Q: The target is a thioesterase from Actinomycetes, with this sequence: MSYISLIRPRWSDMDVYGHVNHANMVTLLEEARIPLLFGDAVRAGLTELPKGIVVVKLAVHYRSPIVVSDQDIRVEISLKDLKHASFTLGYRVHSGPAEADKVAVTAETVLAPFDTASERPRRLTEDERAFLEKGFADA

The starting minibinder is: SLKFYKEVVIKKSGDGIEIEEFNFELLIKFQKKVEKGKVTDEDIEILREVLEDVFESDEEVEKYMRLLGLSN

The two are predicted to dock like this:
Amino acid sequence: MSYISLIRPRWSDMDVYGHVNHANMVTLLEEARIPLLFGDAVRAGLTELPKGIVVVKLAVHYRSPIVVSDQDIRVEISLKDLKHASFTLGYRVHSGPAEADKVAVTAETVLAPFDTASERPRRLTEDERAFLEKGFADA
Amino acid sequence: SLKFYKEVVIKKSGDGIEIEEFNFELLIKFQKKVEKGKVTDEDIEILREVLEDVFESDEEVEKYMRLLGLSN
């Protein structure tokens, strides 16, 4: 059950060895979840979720380097956990655009919503929870 | 009190390297509200829920609750 994102790395994403470094990997993971959280969620009427969401924990497991090329990098995103005040996305980052391309990096982000007006932590709404569950149920 | 935006921990994990980053931006914003006496019991409950989702042990959760001045 995965949301699929294809990300074209830029030459500025690579280190001197032609690989995606950690700082750029963090950026790629963020770009990979944008179509879900800023596209699909907003089209479903969840305009507050993308405005007030913070990554509170990131874990990245580097198994092999990703070489920057003219090809897209496939990122598979799944819902790992859904709690009252946070949710966890899992990421499988392939070395290329195809499902058969090696998974070079795995990652998780714990995301927490907050109330934008008061800047306070908040719980996910029932509509937000339903969106997250549905978004990954049909994968 | 918390003074840093982010903590980074590097571990060897199986056949590779794992990097963990803890983002304290939300906690720092909340700490400012605690210092001003502007938090509710519900705010504290929700924050504890977030910390429990981030940290594996009750000991770590209580450590951050104490640093924020929220230990009972």

A: All structures and effects on binding here are computed, reflecting how a structure prediction model judges the interface, and none is measured.

Q: What does Asn23Tyr/Asp53Asn do for the binder?

A: Predicted affinity is higher, and this becomes the parent. On the binder's second strand, Tyr23 keeps the backbone pairing with target Val56 and trades a hydrogen bond to Val55 for broader contact with Val55 to Lys57. On the second helix, Asn53 gives up a salt bridge to target Lys83, keeps the hydrogen bond to Ser86 and reaches Val110. Added packing may explain the gain, but either change could be responsible.

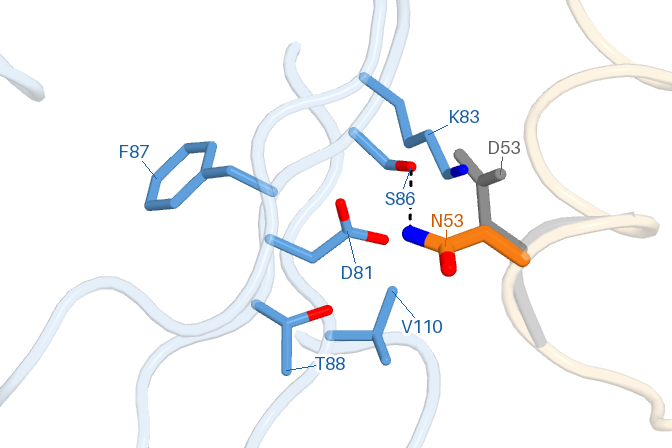
Asp53Asn near target Asp81, Lys83, Ser86 and Val110, with the old side chain gray, the new one orange and the target blue. Only one of the repeated predictions is pictured each time, with dashes for its possible hydrogen bonds; the discussion ignores those that don't recur across predictions.

Q: What about Glu49Ala/Asn53Asp?

A: This is predicted to bind more weakly, so the parent stays. Ala49 loses the second helix's salt bridge from that position to target Arg123. Asp53 recovers its bridge to target Lys83 but sits near the negative Asp81, where repulsion could make a neutral amide preferable.

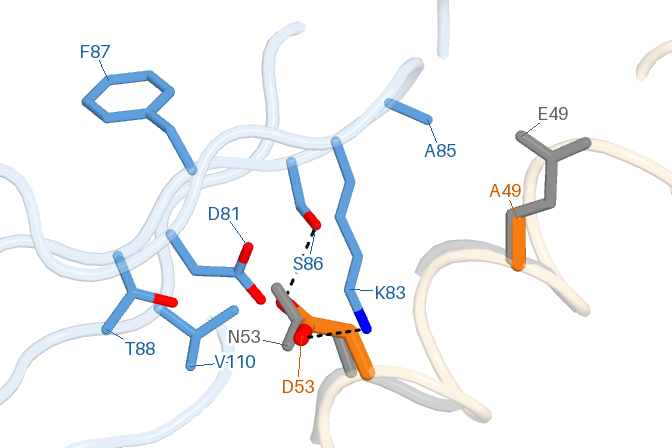
Asn53Asp and Glu49Ala with target Asp81, Lys83, Ala85 and Ser86.

Q: And Ser13Thr/Phe30Met?

A: Predicted binding is improved, making this the new parent. Thr13, on the first strand, keeps serine's hydrogen bond to target His61 and also rests against that residue, plausibly through its extra methyl. Met30, on the first helix, meets target Pro121 as phenylalanine did. Their separate contributions are unknown.

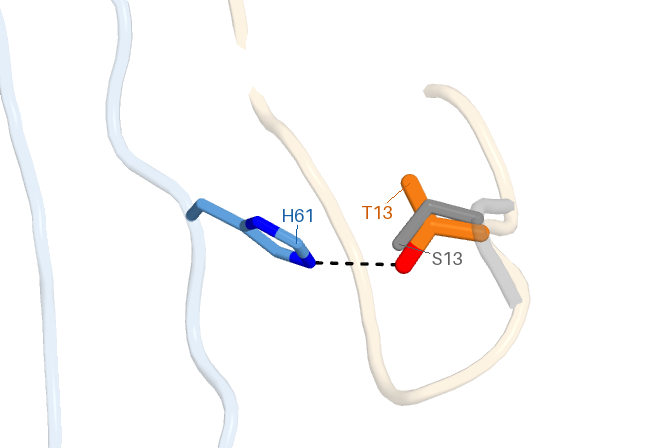
Ser13Thr beside target His61.

Q: How does Val8Ile/Gly14Asp fare?

A: Predicted binding is essentially unchanged, and neither change is kept. Position 8 on the first strand and position 14 in the following loop make no lasting contact with the target, before or after.

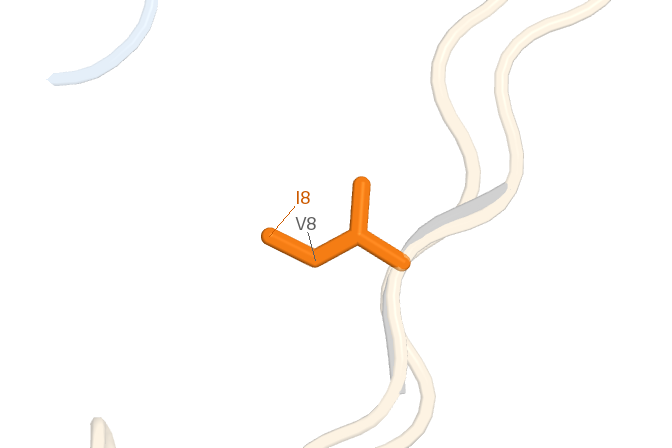
Val8Ile, with no target residue close enough to draw.

Q: What happens with Lys33Leu/Val54Ala?

A: Predicted affinity holds level, so the parent stays. On the first helix, Leu33 still touches target Arg120 but loses Glu119 and the hydrogen bond to Ser118's backbone. Removing a positive charge beside that arginine may compensate. On the second helix, Ala54 exchanges side-chain contact with target Val56 and Lys57 for a backbone hydrogen bond to Lys57.

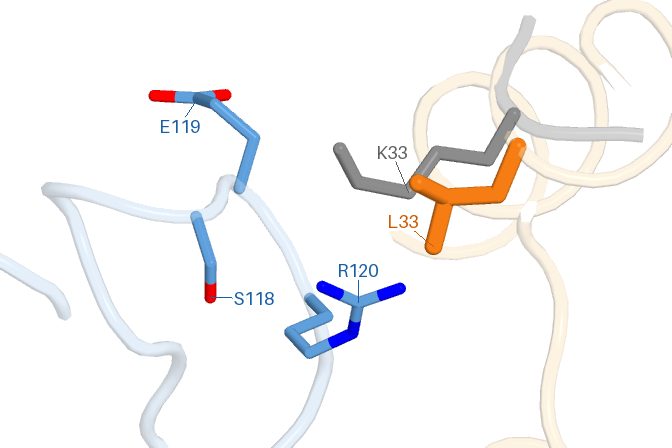
Lys33Leu with target Ser118, Glu119 and Arg120.

Q: What does Asp15Leu/Glu42Tyr do?

A: It is expected to hurt badly and is dropped. In the parent, loop residue Asp15 bonds to target His61 and Arg63, while Glu42 on the second helix pairs with Arg123. Both negative charges disappear, but the variant cannot be placed reliably on the target, leaving the cause uncertain.

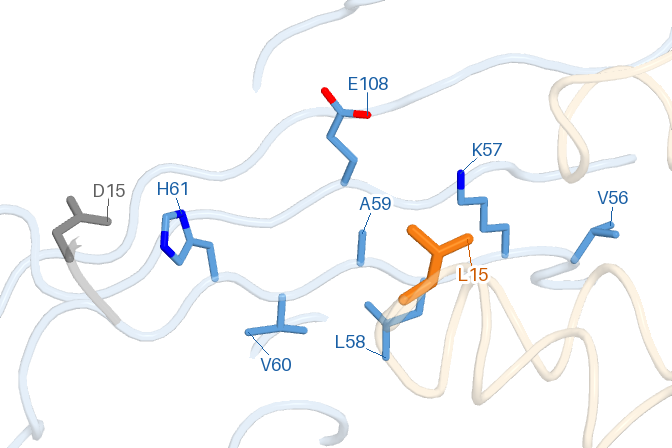
Asp15Leu overlaid on the parent's pose, with target Val56 to His61 and Glu108.

Q: And Ile17Phe/Ile19His, on the second strand?

A: Predicted affinity is much lower, and the pair is discarded. Backbone bonds to target Tyr62 and Val60 survive, but position 19 loses contact with target His22, as does binder Glu21. The polar histidine may fit this spot less well than isoleucine, though the bulky Phe17 could contribute.

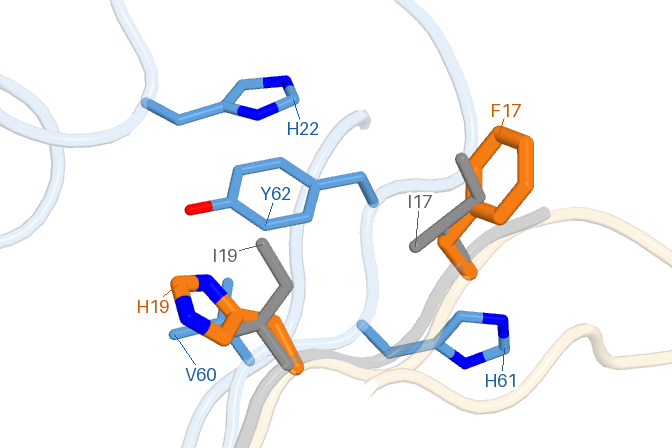
Ile19His and Ile17Phe with target His22, Val60, His61 and Tyr62.

Q: What about Val54Ala/Glu56Asp?

A: Predicted binding is about the same, so the parent stands. Ala54 again replaces valine's packing with a backbone bond to target Lys57, suggesting that valine is dispensable here. In the binder's loop, Asp56 only grazes Lys57, while Glu56 had no regular partner.

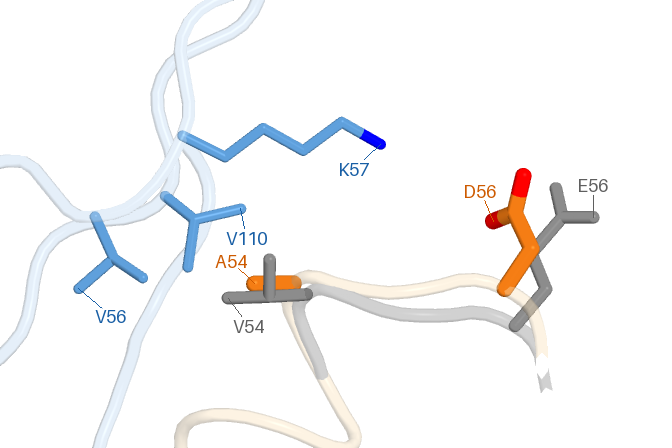
Val54Ala and Glu56Asp with target Val56, Lys57 and Val110.

Q: How does Glu18Gln/Lys33Gln compare?

A: It is expected to make little difference and is not kept. On the second strand, either residue at 18 merely skims target Ala59 to His61. Gln33 retains the hydrogen bond to target Ser118 but loses contact with Glu119 and Arg120, along with the potentially repulsive charge.

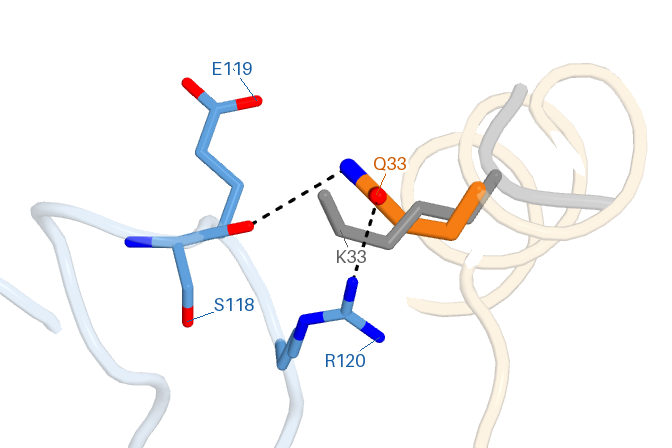
Lys33Gln with target Ser118, Glu119 and Arg120.

Q: And Glu18Arg/Glu49Gln?

A: Predicted affinity hardly moves, and the parent remains. Position 18 stays peripheral with its charge reversed. Gln49 loses the salt bridge and just brushes target His84, Ala85 and Arg123. That bridge therefore seems optional, perhaps because binder Glu42 and Glu45 also pair with Arg123.

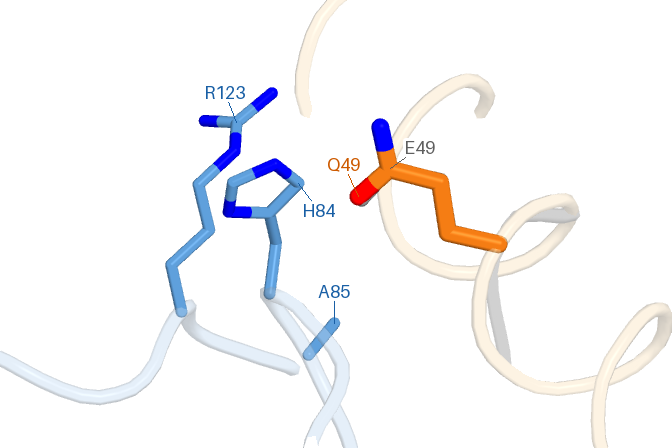
Glu49Gln with target His84, Ala85 and Arg123.

Q: What comes of Glu25Arg/Leu26His, on the first helix?

A: Predicted binding is unchanged overall, so neither carries forward. Arg25 leaves target Val54. His26 meets Val54 and Phe114, where leucine only skimmed Pro121, while binder Lys29 loses Phe114. These contacts seem mostly to change hands.

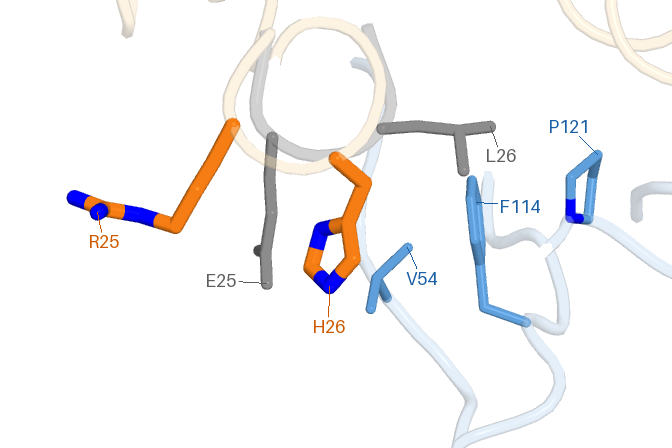
Leu26His and Glu25Arg with target Val54, Phe114 and Pro121.

Q: What about Asp43Ala/Ile46Glu, on the second helix?

A: This is predicted to bind far more weakly and is dropped. Ala43 still touches target Arg120 but cannot form aspartate's salt bridge. Glu46 puts a charge where isoleucine lay against target Pro121 to Arg123, probably at a cost in shedding water. Binder Lys38 and Glu42 also lose their bonds to Arg120 and Arg123, respectively, and new contacts nearby evidently do not compensate.

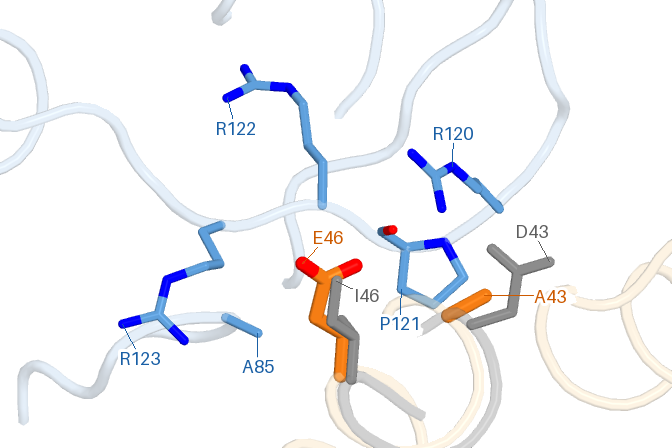
Ile46Glu and Asp43Ala with target Ala85 and Arg120 to Arg123.

Q: And Glu18Asn/Tyr23Phe?

A: Predicted binding is sharply reduced, with no dependable placement on the target, so the parent stays. Glu18 is marginal to the interface, and phenylalanine keeps the ring that Tyr23 lays against target Val55 and Val56. The parent's contacts do not explain the drop.

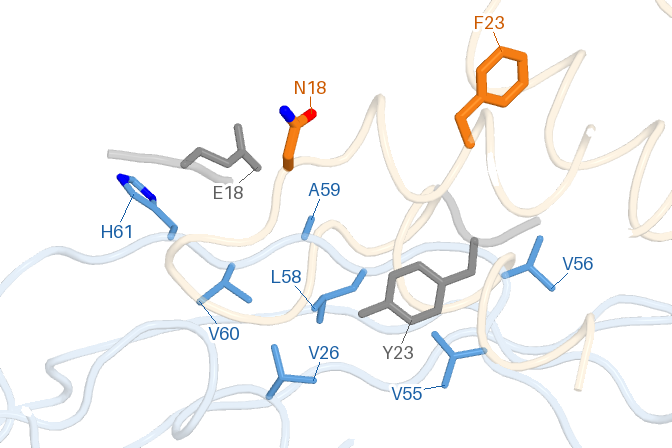
Tyr23Phe and Glu18Asn overlaid on the parent's pose, with target Val55, Val56 and Leu58 to His61.

Q: How does Asp15Ser/Lys38Val do?

A: Predicted affinity is similar, and the parent is retained. Ser15 keeps the hydrogen bond to target His61 without the bridge to Arg63, so polarity may matter more than charge here. Loop position 38 bonds to target Arg120 through its backbone, which valine does too.

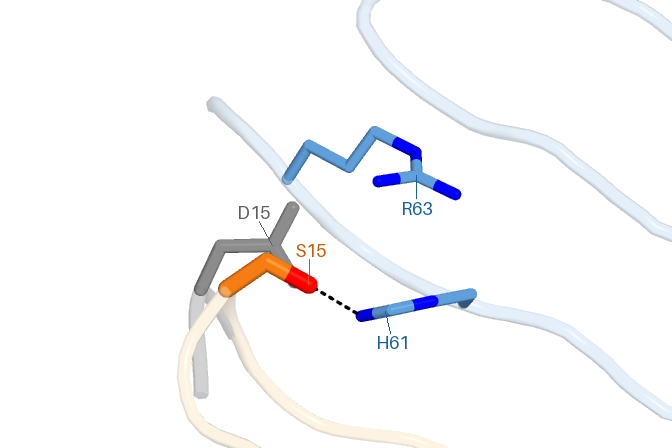
Asp15Ser with target His61 and Arg63.

Q: What does Leu26Pro/Asp43Lys do?

A: It is expected to hurt and is not kept. Lys43 trades the salt bridge with target Arg120 for a hydrogen bond to Pro121's backbone, bringing positive charge to an arginine-rich patch. Pro26 touches target Val54 but may distort the first helix, whose Lys29 and Lys33 lose their hold on target Phe114 and Ser118.

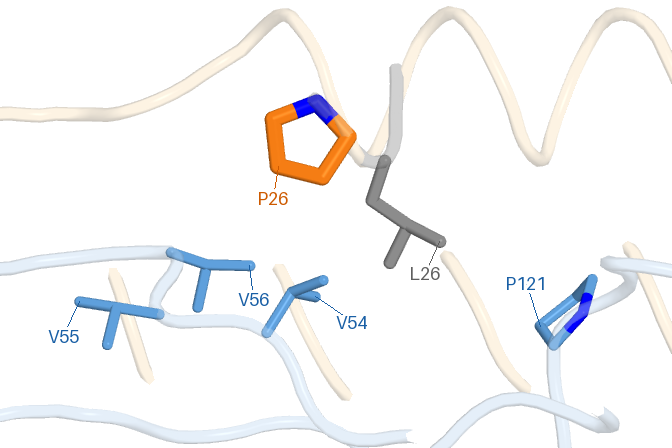
Leu26Pro with target Val54, Val55, Val56 and Pro121.

Q: And Glu21Asp/Leu26Ala?

A: Predicted affinity is lower, leaving the parent in place. Asp21, on the second strand, preserves glutamate's contacts with target His22 and Leu58. Ala26 loses leucine's light touch on target Pro121, and binder Lys29 leaves Phe114. Lost bulk at 26 may matter, though the shorter Asp21 cannot be ruled out.

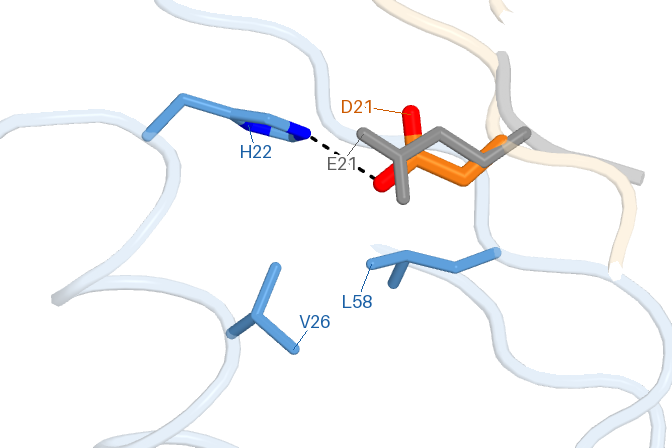
Glu21Asp with target His22, Val26 and Leu58.

Q: What about Glu18Ser/Ile46Val?

A: Predicted binding is greatly reduced, and the pair is discarded. Valine might fill the space against target Pro121 to Arg123 less well than isoleucine, while serine shortens a peripheral strand residue. The modelled complex is too uncertain to tell which matters.

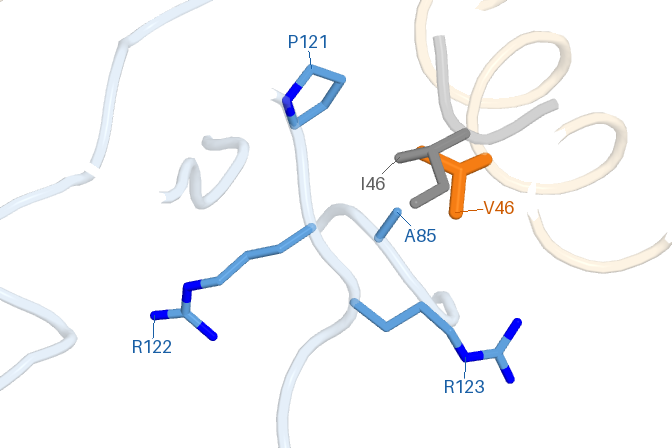
Ile46Val with target Ala85, Pro121, Arg122 and Arg123.

Q: And Ile10Val/Lys33Leu?

A: Predicted binding is effectively unchanged, so the parent stays. Neither residue at 10, on the first strand, engages the target. Leu33 again keeps only the contact with target Arg120, suggesting that lysine's hydrogen bond to Ser118 is expendable.

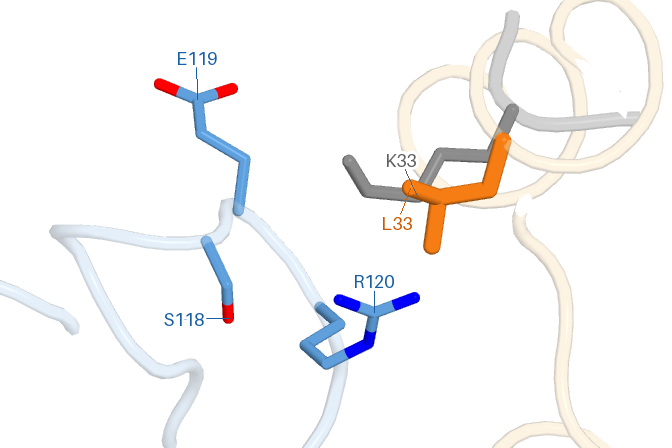
Lys33Leu beside target Ser118 to Arg120.

Q: Which design comes out best overall?

A: The one carrying Ser13Thr/Asn23Tyr/Phe30Met/Asp53Asn. It has a confidently modelled interface and is predicted to bind much more tightly than the start: SLKFYKEVVIKKTGDGIEIEEFYFELLIKMQKKVEKGKVTDEDIEILREVLENVFESDEEVEKYMRLLGLSN

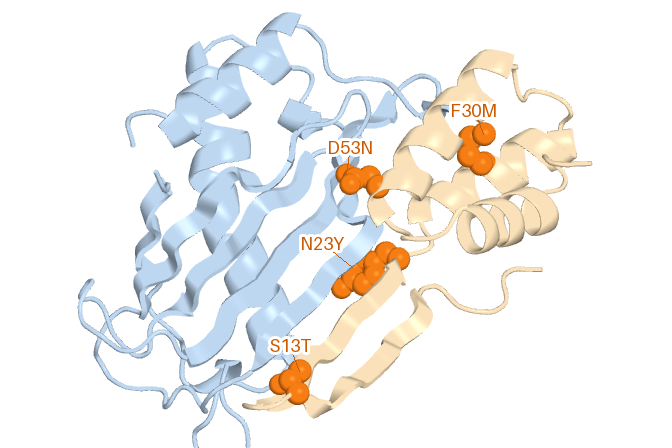
The final complex, with the target pale blue, the binder pale orange and side chains that differ from the start as orange spheres.

Q: What does this target want from a binder?

A: The predictions favor a strand whose backbone, at binder positions 17, 19, 21 and 23, pairs with target Tyr62, Val60, Leu58 and Val56. They favor isoleucines at 17 and 19, glutamate at 21 and tyrosine at 23, with small hydrogen-bonding residues at 13 and 15 facing target His61.

On the helices, they favor hydrophobic Met30 and Ile46 against target Pro121, with Val50 against target Val56, Ala85 and Ala112. Acidic residues at 42 and 43 suit target Arg123 and Arg120, while neutral Asn53 suits the mixed charges of target Asp81 and Lys83. Binder positions 33, 38 and 54 appear tolerant.

Changes came in pairs, so individual preferences remain inferences. The predictions argue against charging or shrinking Ile46, removing the acid at 43, putting proline or alanine at 26, replacing both strand isoleucines with rings, or swapping the acids at 15 and 42 for large uncharged residues. Even the mild-looking Glu18Asn/Tyr23Phe is best avoided.